How does a small protein grip a helical surface where greasy side chains lie among charged ones, beside a loop of exposed polar groups? Covering nonpolar surface generally pays, but any polar group stripped of its water needs a new partner. That is the problem posed by this site on the broad specificity phosphatase PhoE from Nocardiopsis.

Target sequence: MSEQPVVQPLEAPLIPRPDPNPTTLRAAVAQVAPSRLKEFDTSLLEASTKAQANQSIGPLWLFCRSWAQKVQVQRYPDVARRLDEMVARVEQGHSESIEALTEVSRILAWADAELDK

Starting minibinder, 83 residues: NEIEVVEEGDIIVIRLPSGRLVVVAIANVPKSFPPVPLDSDPDVRRAVERMLAKKGKSLSDFDVKLVVESGDRAIYILQPKNQ

Folding the sequences together gives this model.
């Protein structure tokens, strides 16, 4: 059992939760994670290409779900900082990394659950 | 001699020549993710298979799950099947 859930944000979010469509999500990424805009644009092109090839909205839906989850983390600065710290510990590759990886998983599960309300 | 590998216990950290970082860990985490293929880079696969071979295991003993992914890093979990 962890000391306490890190998934209880301590601060108000930077922006309201965006609707999960590409235009609104891009604006959110520009506001809370501008360094990831190129990744967003590349991923959108890939998802759009797959959607056209498959004649299905499925790839675009998955793209939007994934980026909505990322924005959910980034819109809470304390949560985003905690995630970044845990990822850095995992990258060090020593014994404490398993505990850090568990915390990363908890943060991402929280973000996913919040999208479902 | 461009790839750097750090292996400790159930964690392997692989730095590719591009600077991209790939972490692979054997773990049981409570998060349910669908299985994915391991990273496509053959150096990642070889390093992971070598780590697993030391433990008497192979990739087929695990479900691979992608926990973190960005342009410069990826973190995978190897979750034992039906255990």
């Amino acid at each position: 059992m962890s000391e306490q859930p890190v998934v209880q944000p301590l601060e108000a979010p930077l922006i309201p939760r965006p609707d999960p469509n590409p235009t609104t999500l891009r604006a959110a990424v520009a506001q809370v994670a501008p360094s990831r805009l190129k990744e967003f644009d590349t991923s959108l092109l890939e998802a759009s290409t797959k959607a056209q090839a498959n004649q299905s909205i499925g790839p675009l839906w998955l793209f939007c779900r994934s980026w909505a989850q990322k924005v959910q983390v980034q819109r809470y600065p304390d949560v985003a900082r905690r995630l970044d710290e845990m990822v850095a510990r995992v990258e060090q590759g020593h014994s404490e990394s398993i505990e850090a990886l568990t915390e990363v998983s908890r943060i991402l599960a929280w973000a996913d659950a919040e999208l479902d309300k | 001699n461009e790839i750097e590998v750090v292996e400790e216990g159930d964690i392997i950290v692989i730095r590719l020549p591009s600077g991209r970082l790939v972490v692979v860990a054997i773990a049981n985490v409570p998060k349910s993710f669908p299985p994915v293929p391991l990273d496509s880079d053959p150096d990642v696969r070889r390093a992971v298979e070598r780590m697993l071979a030391k433990k008497g295991k192979s990739l087929s003993d695990f479900d691979v799950k992608l926990v973190v992914e960005s342009g410069d890093r990826a973190i995978y979990i190897l979750q034992p099947k039906n255990q």

All structures and outcomes here are computed from a structural model, so however plausible, they remain unmeasured predictions. Each step makes substitutions in the reference, the best design so far, and is judged against it.

## Step 1: Positions 29 and 67

Q: Binder V29, in a loop, grazes target T102 and S105, while V67 on strand 4 grazes target L101, V104 and L108. What do V29M and V67I do?

A: The pair is disfavored by the calculation, and the starting design stays the reference. The model finds no reliable placement for this variant, so there are no contacts to explain the result.

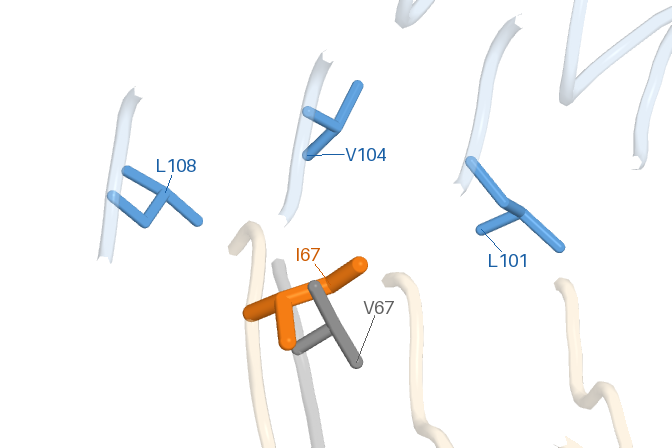
V67I, with the old side chain gray, the new one orange, and target L101, V104 and L108 blue. Throughout, dashed lines are the polar contacts of just the one model drawn; a bond that most other predictions lack is treated as absent in the text.

## Step 2: Positions 68 and 70

Q: On binder strand 4, V68 lightly touches target V87, V104 and L108, and S70 brushes target R36 and E39. How do V68W and S70R fare?

A: They are predicted to strengthen binding, and both enter the reference. W68 rests against target V87, R70 approaches the similarly charged target R36, and binder S32 gains a hydrogen bond to target D112. Better nonpolar coverage by the large ring may outweigh the repulsion, though neither substitution is tested alone.

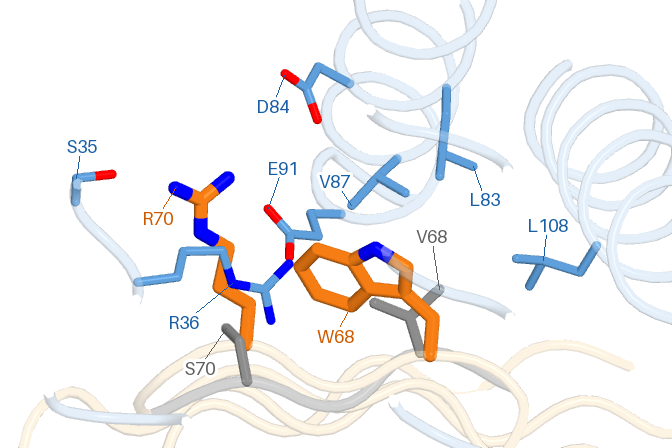
V68W and S70R with target R36, D84, V87 and L108.

## Step 3: Positions 23 and 77

Q: Binder V23 on strand 3 lies against target V90 and E91, and I77 on strand 5 against target L101. What follows from V23A with I77E?

A: Binding is predicted to weaken, so the reference stands. The binder shifts, with A23 meeting target L101 and E77 hydrogen bonding to target S105. Lost cover over V90, or a charge beside nonpolar surface, could be responsible.

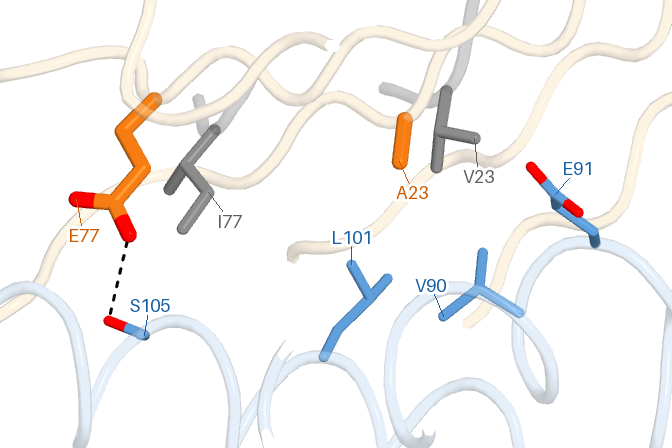
V23A and I77E with target V90, E91, L101 and S105.

## Step 4: Positions 6 and 34

Q: Binder V6 on strand 1 just reaches target G93, and loop residue P34 has no lasting contact. What about V6K with P34H?

A: The calculation strongly favors the pair, and both are carried forward. K6 hydrogen bonds to target H94 and the Q92 backbone, while H34 finds no steady partner. Binder I11 now meets target G93, and binder V29 and F33 meet target S105, though the S32 bond is lost. Lysine's long reach to the polar loop is a plausible cause, but replacing proline may also let the binder's own loop settle.

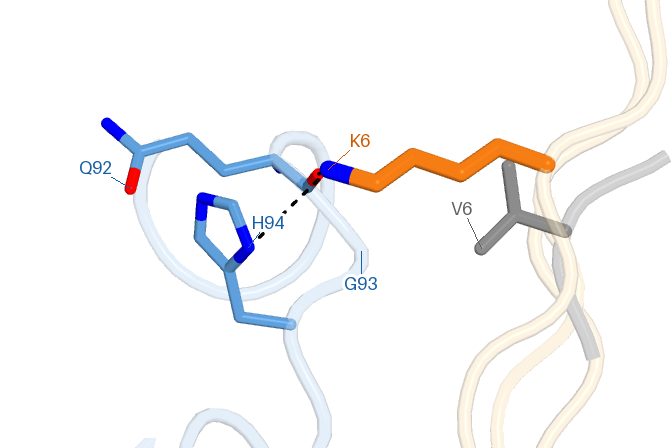
V6K with target Q92, G93 and H94.

## Step 5: Positions 8 and 13

Q: Binder E8 on strand 1 lies against target H94 and S95, hydrogen bonding to S95 near the negative E96. Binder V13 on strand 2 skims target V90, E91 and G93. How do E8D and V13K compare?

A: They are predicted to weaken binding greatly and are dropped. D8 has no steady contact, K13 only skims the surface, and binder K6 loses its bond to target Q92. The shorter acid may fall out of reach, or the lysine may be partly buried without a partner.

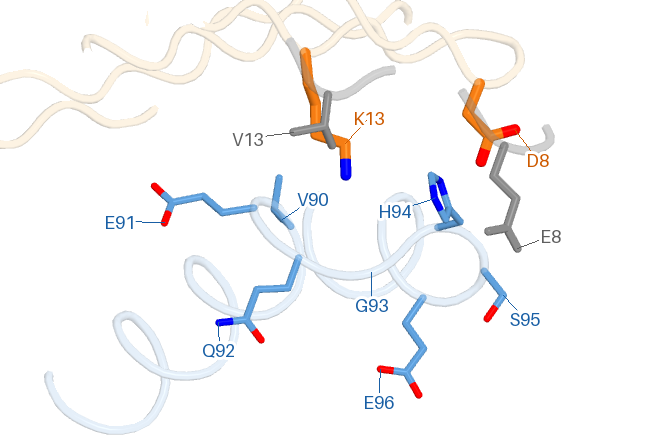
E8D and V13K with target residues V90 through E96.

## Step 6: Position 77

Q: Binder I77 leans on target L101. What does I77A do alone?

A: It is favored by the calculation and joins the reference. A77 scarcely reaches L101, but binder I75 now covers that residue, V67 settles on target V104, and R70 forms a salt bridge with target E39. Removing bulk probably lets neighboring side chains seat more closely.

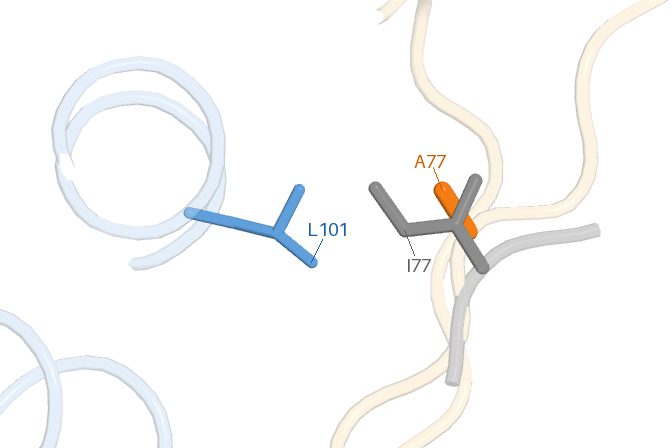
I77A with target L101.

## Step 7: Positions 23 and 70

Q: Binder V23 contacts target V90 and E91, while R70 lies along target R36 and pairs with target E39. What happens with V23W and R70W?

A: The calculation strongly disfavors them, and neither is kept. W23 contacts target V90, S97 and L101 and bonds to the V90 backbone, while W70 keeps the R36 contact without the salt bridge. The binder shifts, losing bonds from K6 and E8 to the target loop. Excess bulk at 23 and the lost charge at 70 may both contribute.

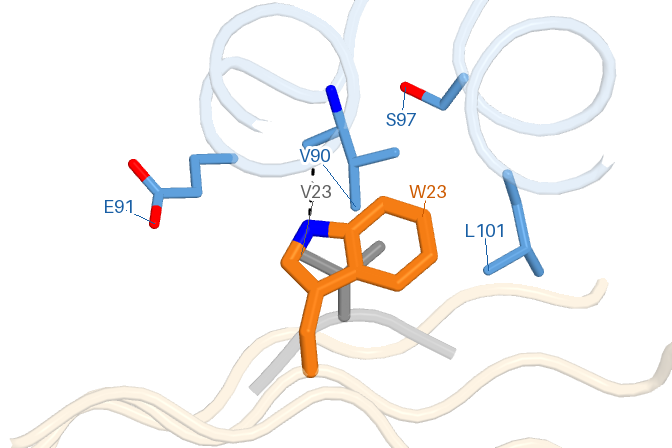
V23W with target V90, E91, S97 and L101.

## Step 8: Positions 13 and 25

Q: Binder V13 skims target V90, E91 and G93, and A25 on strand 3 skims target I98 and L101. What do V13L and A25L bring?

A: They are predicted to weaken binding, leaving the reference unchanged. L13 presses on target E91 and G93, and L25 on target V90, S97, I98 and L101, while binder E8 loses hydrogen bonds. Despite the added contact, the extra volume may prop the surfaces apart.

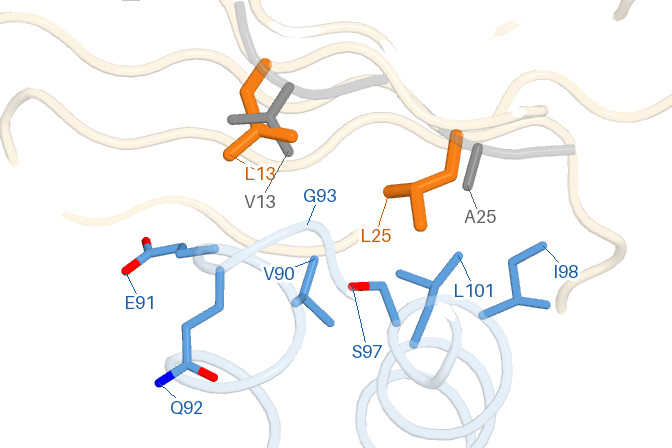
V13L and A25L with target V90, E91, G93, I98 and L101.

## Step 9: Positions 10 and 70

Q: Binder loop residue D10 brushes target I98, and R70 touches target R36 and pairs with target E39. How do D10Y and R70W fare?

A: This pair is disfavored by the calculation and set aside. Y10 still only brushes I98, and W70 lies on R36 but cannot form a salt bridge. Losing that charge pair is a likely cost, although the tyrosine could share the blame.

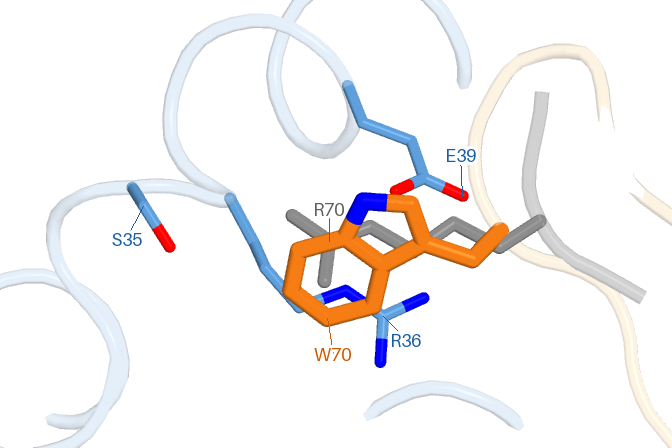
R70W with target S35, R36 and E39.

## Step 10: Position 11

Q: Binder I11 on strand 2 sits against target G93 and I98. What is the effect of I11L?

A: Predicted binding is about the same, and the reference keeps isoleucine. L11 holds both contacts and adds target S97, while binder E8 loses its hydrogen bonds to target H94 and S95. Either aliphatic shape seems to fit.

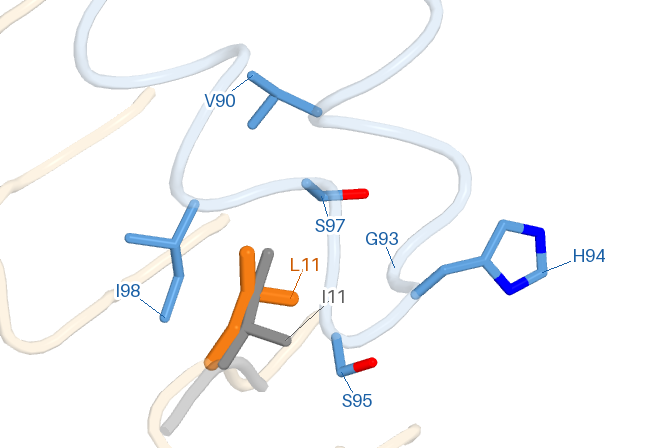
I11L with target G93, H94, S95, S97 and I98.

## Step 11: Positions 6 and 75

Q: Binder K6 bonds to target Q92 and H94, and I75 on strand 5 nestles among target V87, V90 and L101. What comes of K6Y with I75W?

A: The variant is heavily disfavored by the calculation and discarded. No dependable bound arrangement emerges, so contacts offer no explanation. Losing the lysine's amine and crowding the site around 75 are both possibilities.

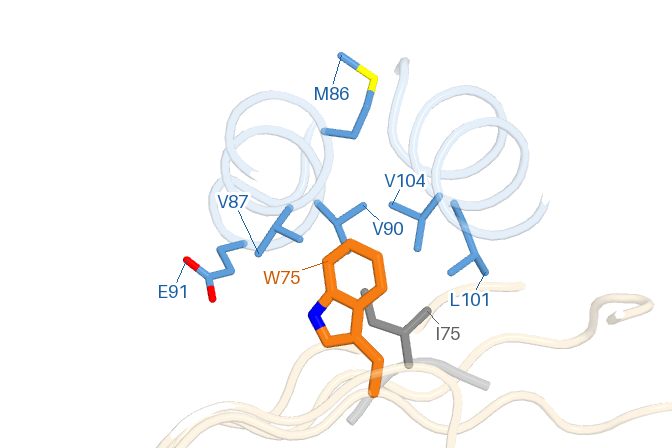
I75W with target V87, V90, L101 and V104.

## Step 12: Position 8

Q: Binder E8 touches and hydrogen bonds to target H94 and S95, close to E96. What does E8D do alone?

A: The calculation is essentially indifferent, so E8 stays. D8 still touches both residues and bonds to the S95 backbone. This suggests that the loss in step 5 comes from V13K or the combination, although that comparison uses an earlier reference.

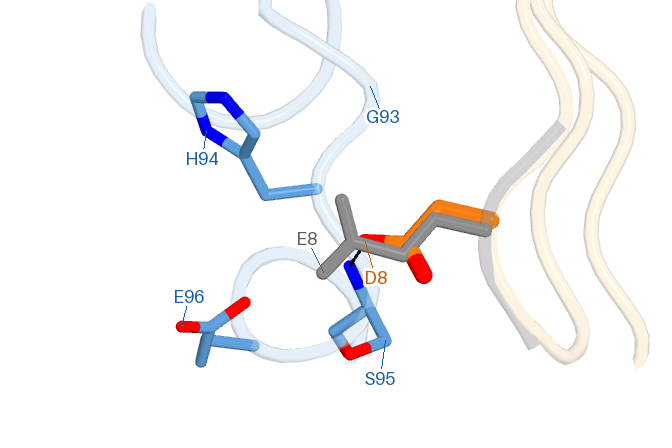
E8D with target G93, H94, S95 and E96.

## Step 13: Positions 11 and 33

Q: Binder I11 contacts target G93 and I98, and loop residue F33 covers target S105. What about I11Y with F33M?

A: Together they are predicted to weaken binding and are not retained. Y11 lies on target G93 and S97 and bonds to the G93 backbone, but leaves I98, while M33 still covers S105. The new bond may not repay the lost nonpolar contact, though methionine's share is unknown.

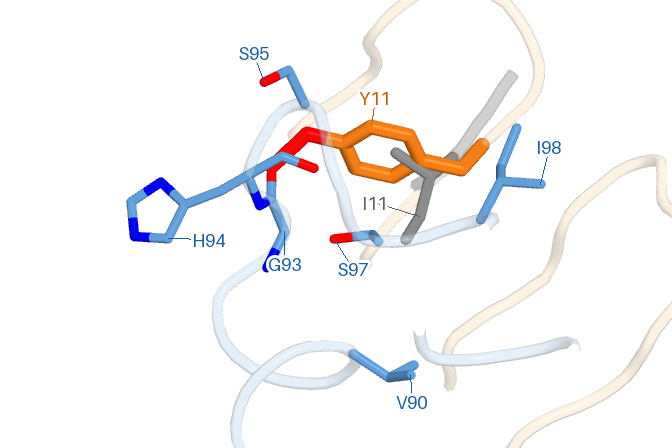
I11Y with target G93, S97 and I98.

## Step 14: Position 13

Q: Binder V13 makes light contact with target V90, E91 and G93. How does V13L fare by itself?

A: Predicted binding hardly changes, and valine remains. L13 rests on target E91, and binder A25 gains contact with target I98. Since leucine is tolerated here, the setback in step 8 probably reflects A25L, alone or combined with it.

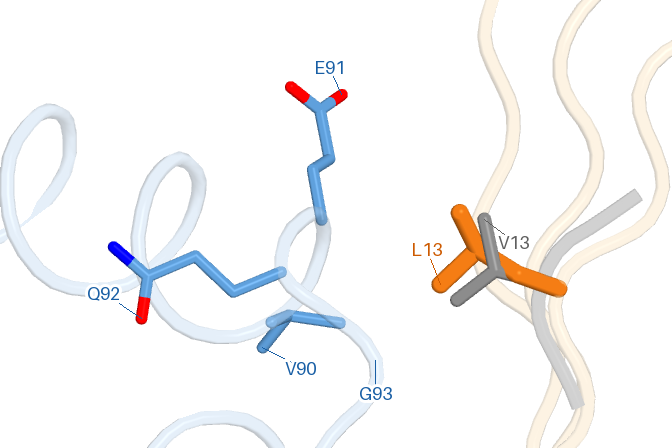
V13L with target V90, E91, Q92 and G93.

## Step 15: Position 30

Q: Binder loop residue P30 lies against target S105 and A109. What does P30I change?

A: It is disfavored by the calculation, so proline stays. I30 contacts target R106 and A109, while binder V67 loses its hold on target V104 and R70 its salt bridge to target E39. Proline's rigid ring may maintain a loop shape that helps seat the rest of the binder.

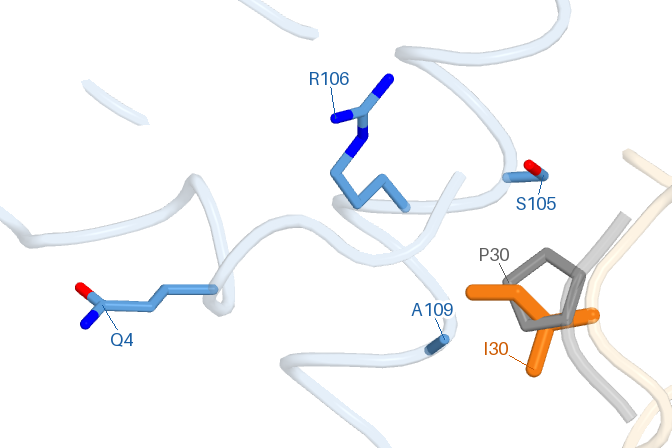
P30I with target S105, R106 and A109.

## Step 16: Position 8

Q: Binder E8 lies on target H94 and S95 and bonds to both, near the negative E96. What happens with E8M?

A: The calculation shows no clear preference, and the reference holds. M8 touches both residues without hydrogen bonds. Those bonds may be worth little, or relief from repulsion by E96 may offset their loss.

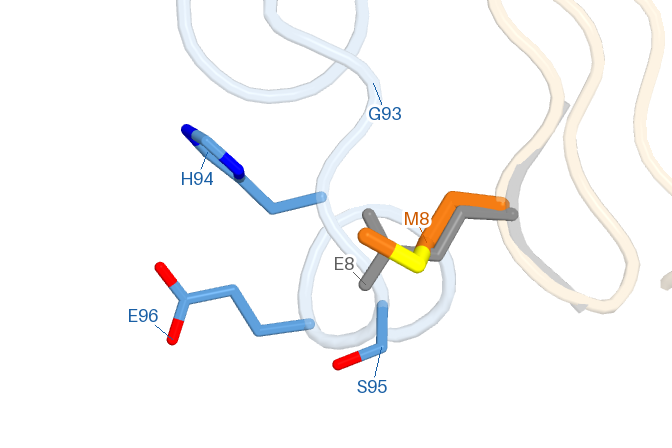
E8M with target H94, S95 and E96.

## Step 17: Positions 33 and 67

Q: Binder F33 covers target S105, and V67 sits on target V104 and S105. How do F33T and V67K compare?

A: Binding is predicted to weaken, and neither is adopted. T33 only grazes target S105 and A109, and K67 only target L108. Binder I75 leaves target L101, and R70 trades target E39 for D84. Both polar replacements appear to loosen packing along this helix, but their effects cannot be separated.

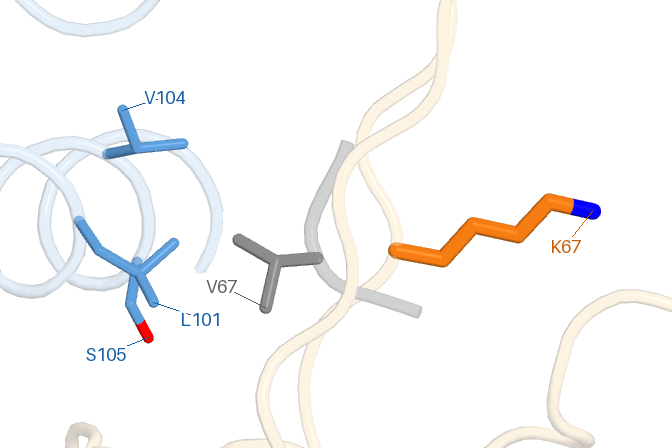
V67K with target L101, V104 and S105.

## Step 18: Positions 11 and 68

Q: Binder I11 contacts target G93 and I98, and W68 spans target V87, V104 and L108. What results from I11N with W68I?

A: They are predicted to weaken binding sharply, and the reference is retained. N11 keeps target G93 and bonds to the H94 backbone but loses I98. I68 reaches the same residues as tryptophan, presumably covering less of them. Reduced nonpolar burial at either position could explain the drop.

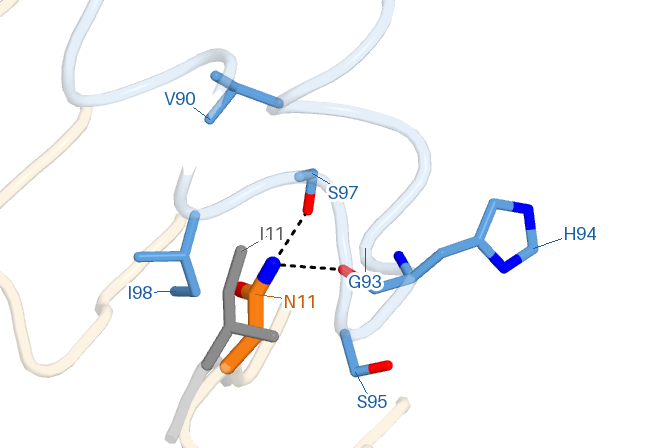
I11N with target G93, H94 and I98.

## What this target wants

The best design overall is the reference set in step 6. It carries V6K, P34H, V68W, S70R and I77A, has a confidently modelled interface, and is strongly favored over the start by the calculation.

Final sequence: NEIEVKEEGDIIVIRLPSGRLVVVAIANVPKSFHPVPLDSDPDVRRAVERMLAKKGKSLSDFDVKLVWERGDRAIYALQPKNQ

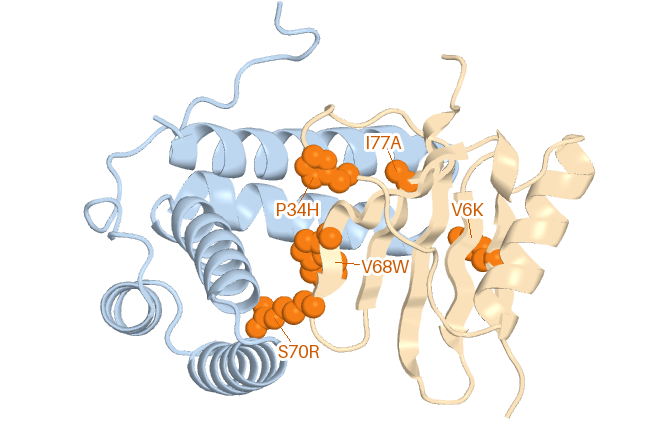
The whole final complex, with the target pale blue, the binder pale orange, and side chains that differ from the start as orange spheres.

The predictions favor a nonpolar center of well-matched sizes. Binder V23, V67, W68 and I75 cover target V87, V90, L101, V104 and L108, with small residues at binder positions 25 and 77 apparently leaving room for a close fit. Isoleucine or leucine at 11 covers target I98. In the binder's loop, V29, P30 and F33 gather around target S105, with proline preferred over isoleucine at 30.

At the rim, the predictions favor long polar side chains with partners: binder K6 for target Q92 and H94, R70 for target E39, and R73 for target E91, which binder L21 also touches. Position 8 accepts glutamate, aspartate or methionine, and position 13 valine or leucine.

The calculation disfavors variants with extra bulk at 23, 25 or 75, alanine at 23, charge at 13, 67 or 77, polar groups at 11, or tryptophan at 70. These warnings, like the support for K6, W68 and R70, rest on paired substitutions and are less certain for any single position. Across the series, predicted binding seems to depend more on how the whole binder seats than on how much one side chain touches.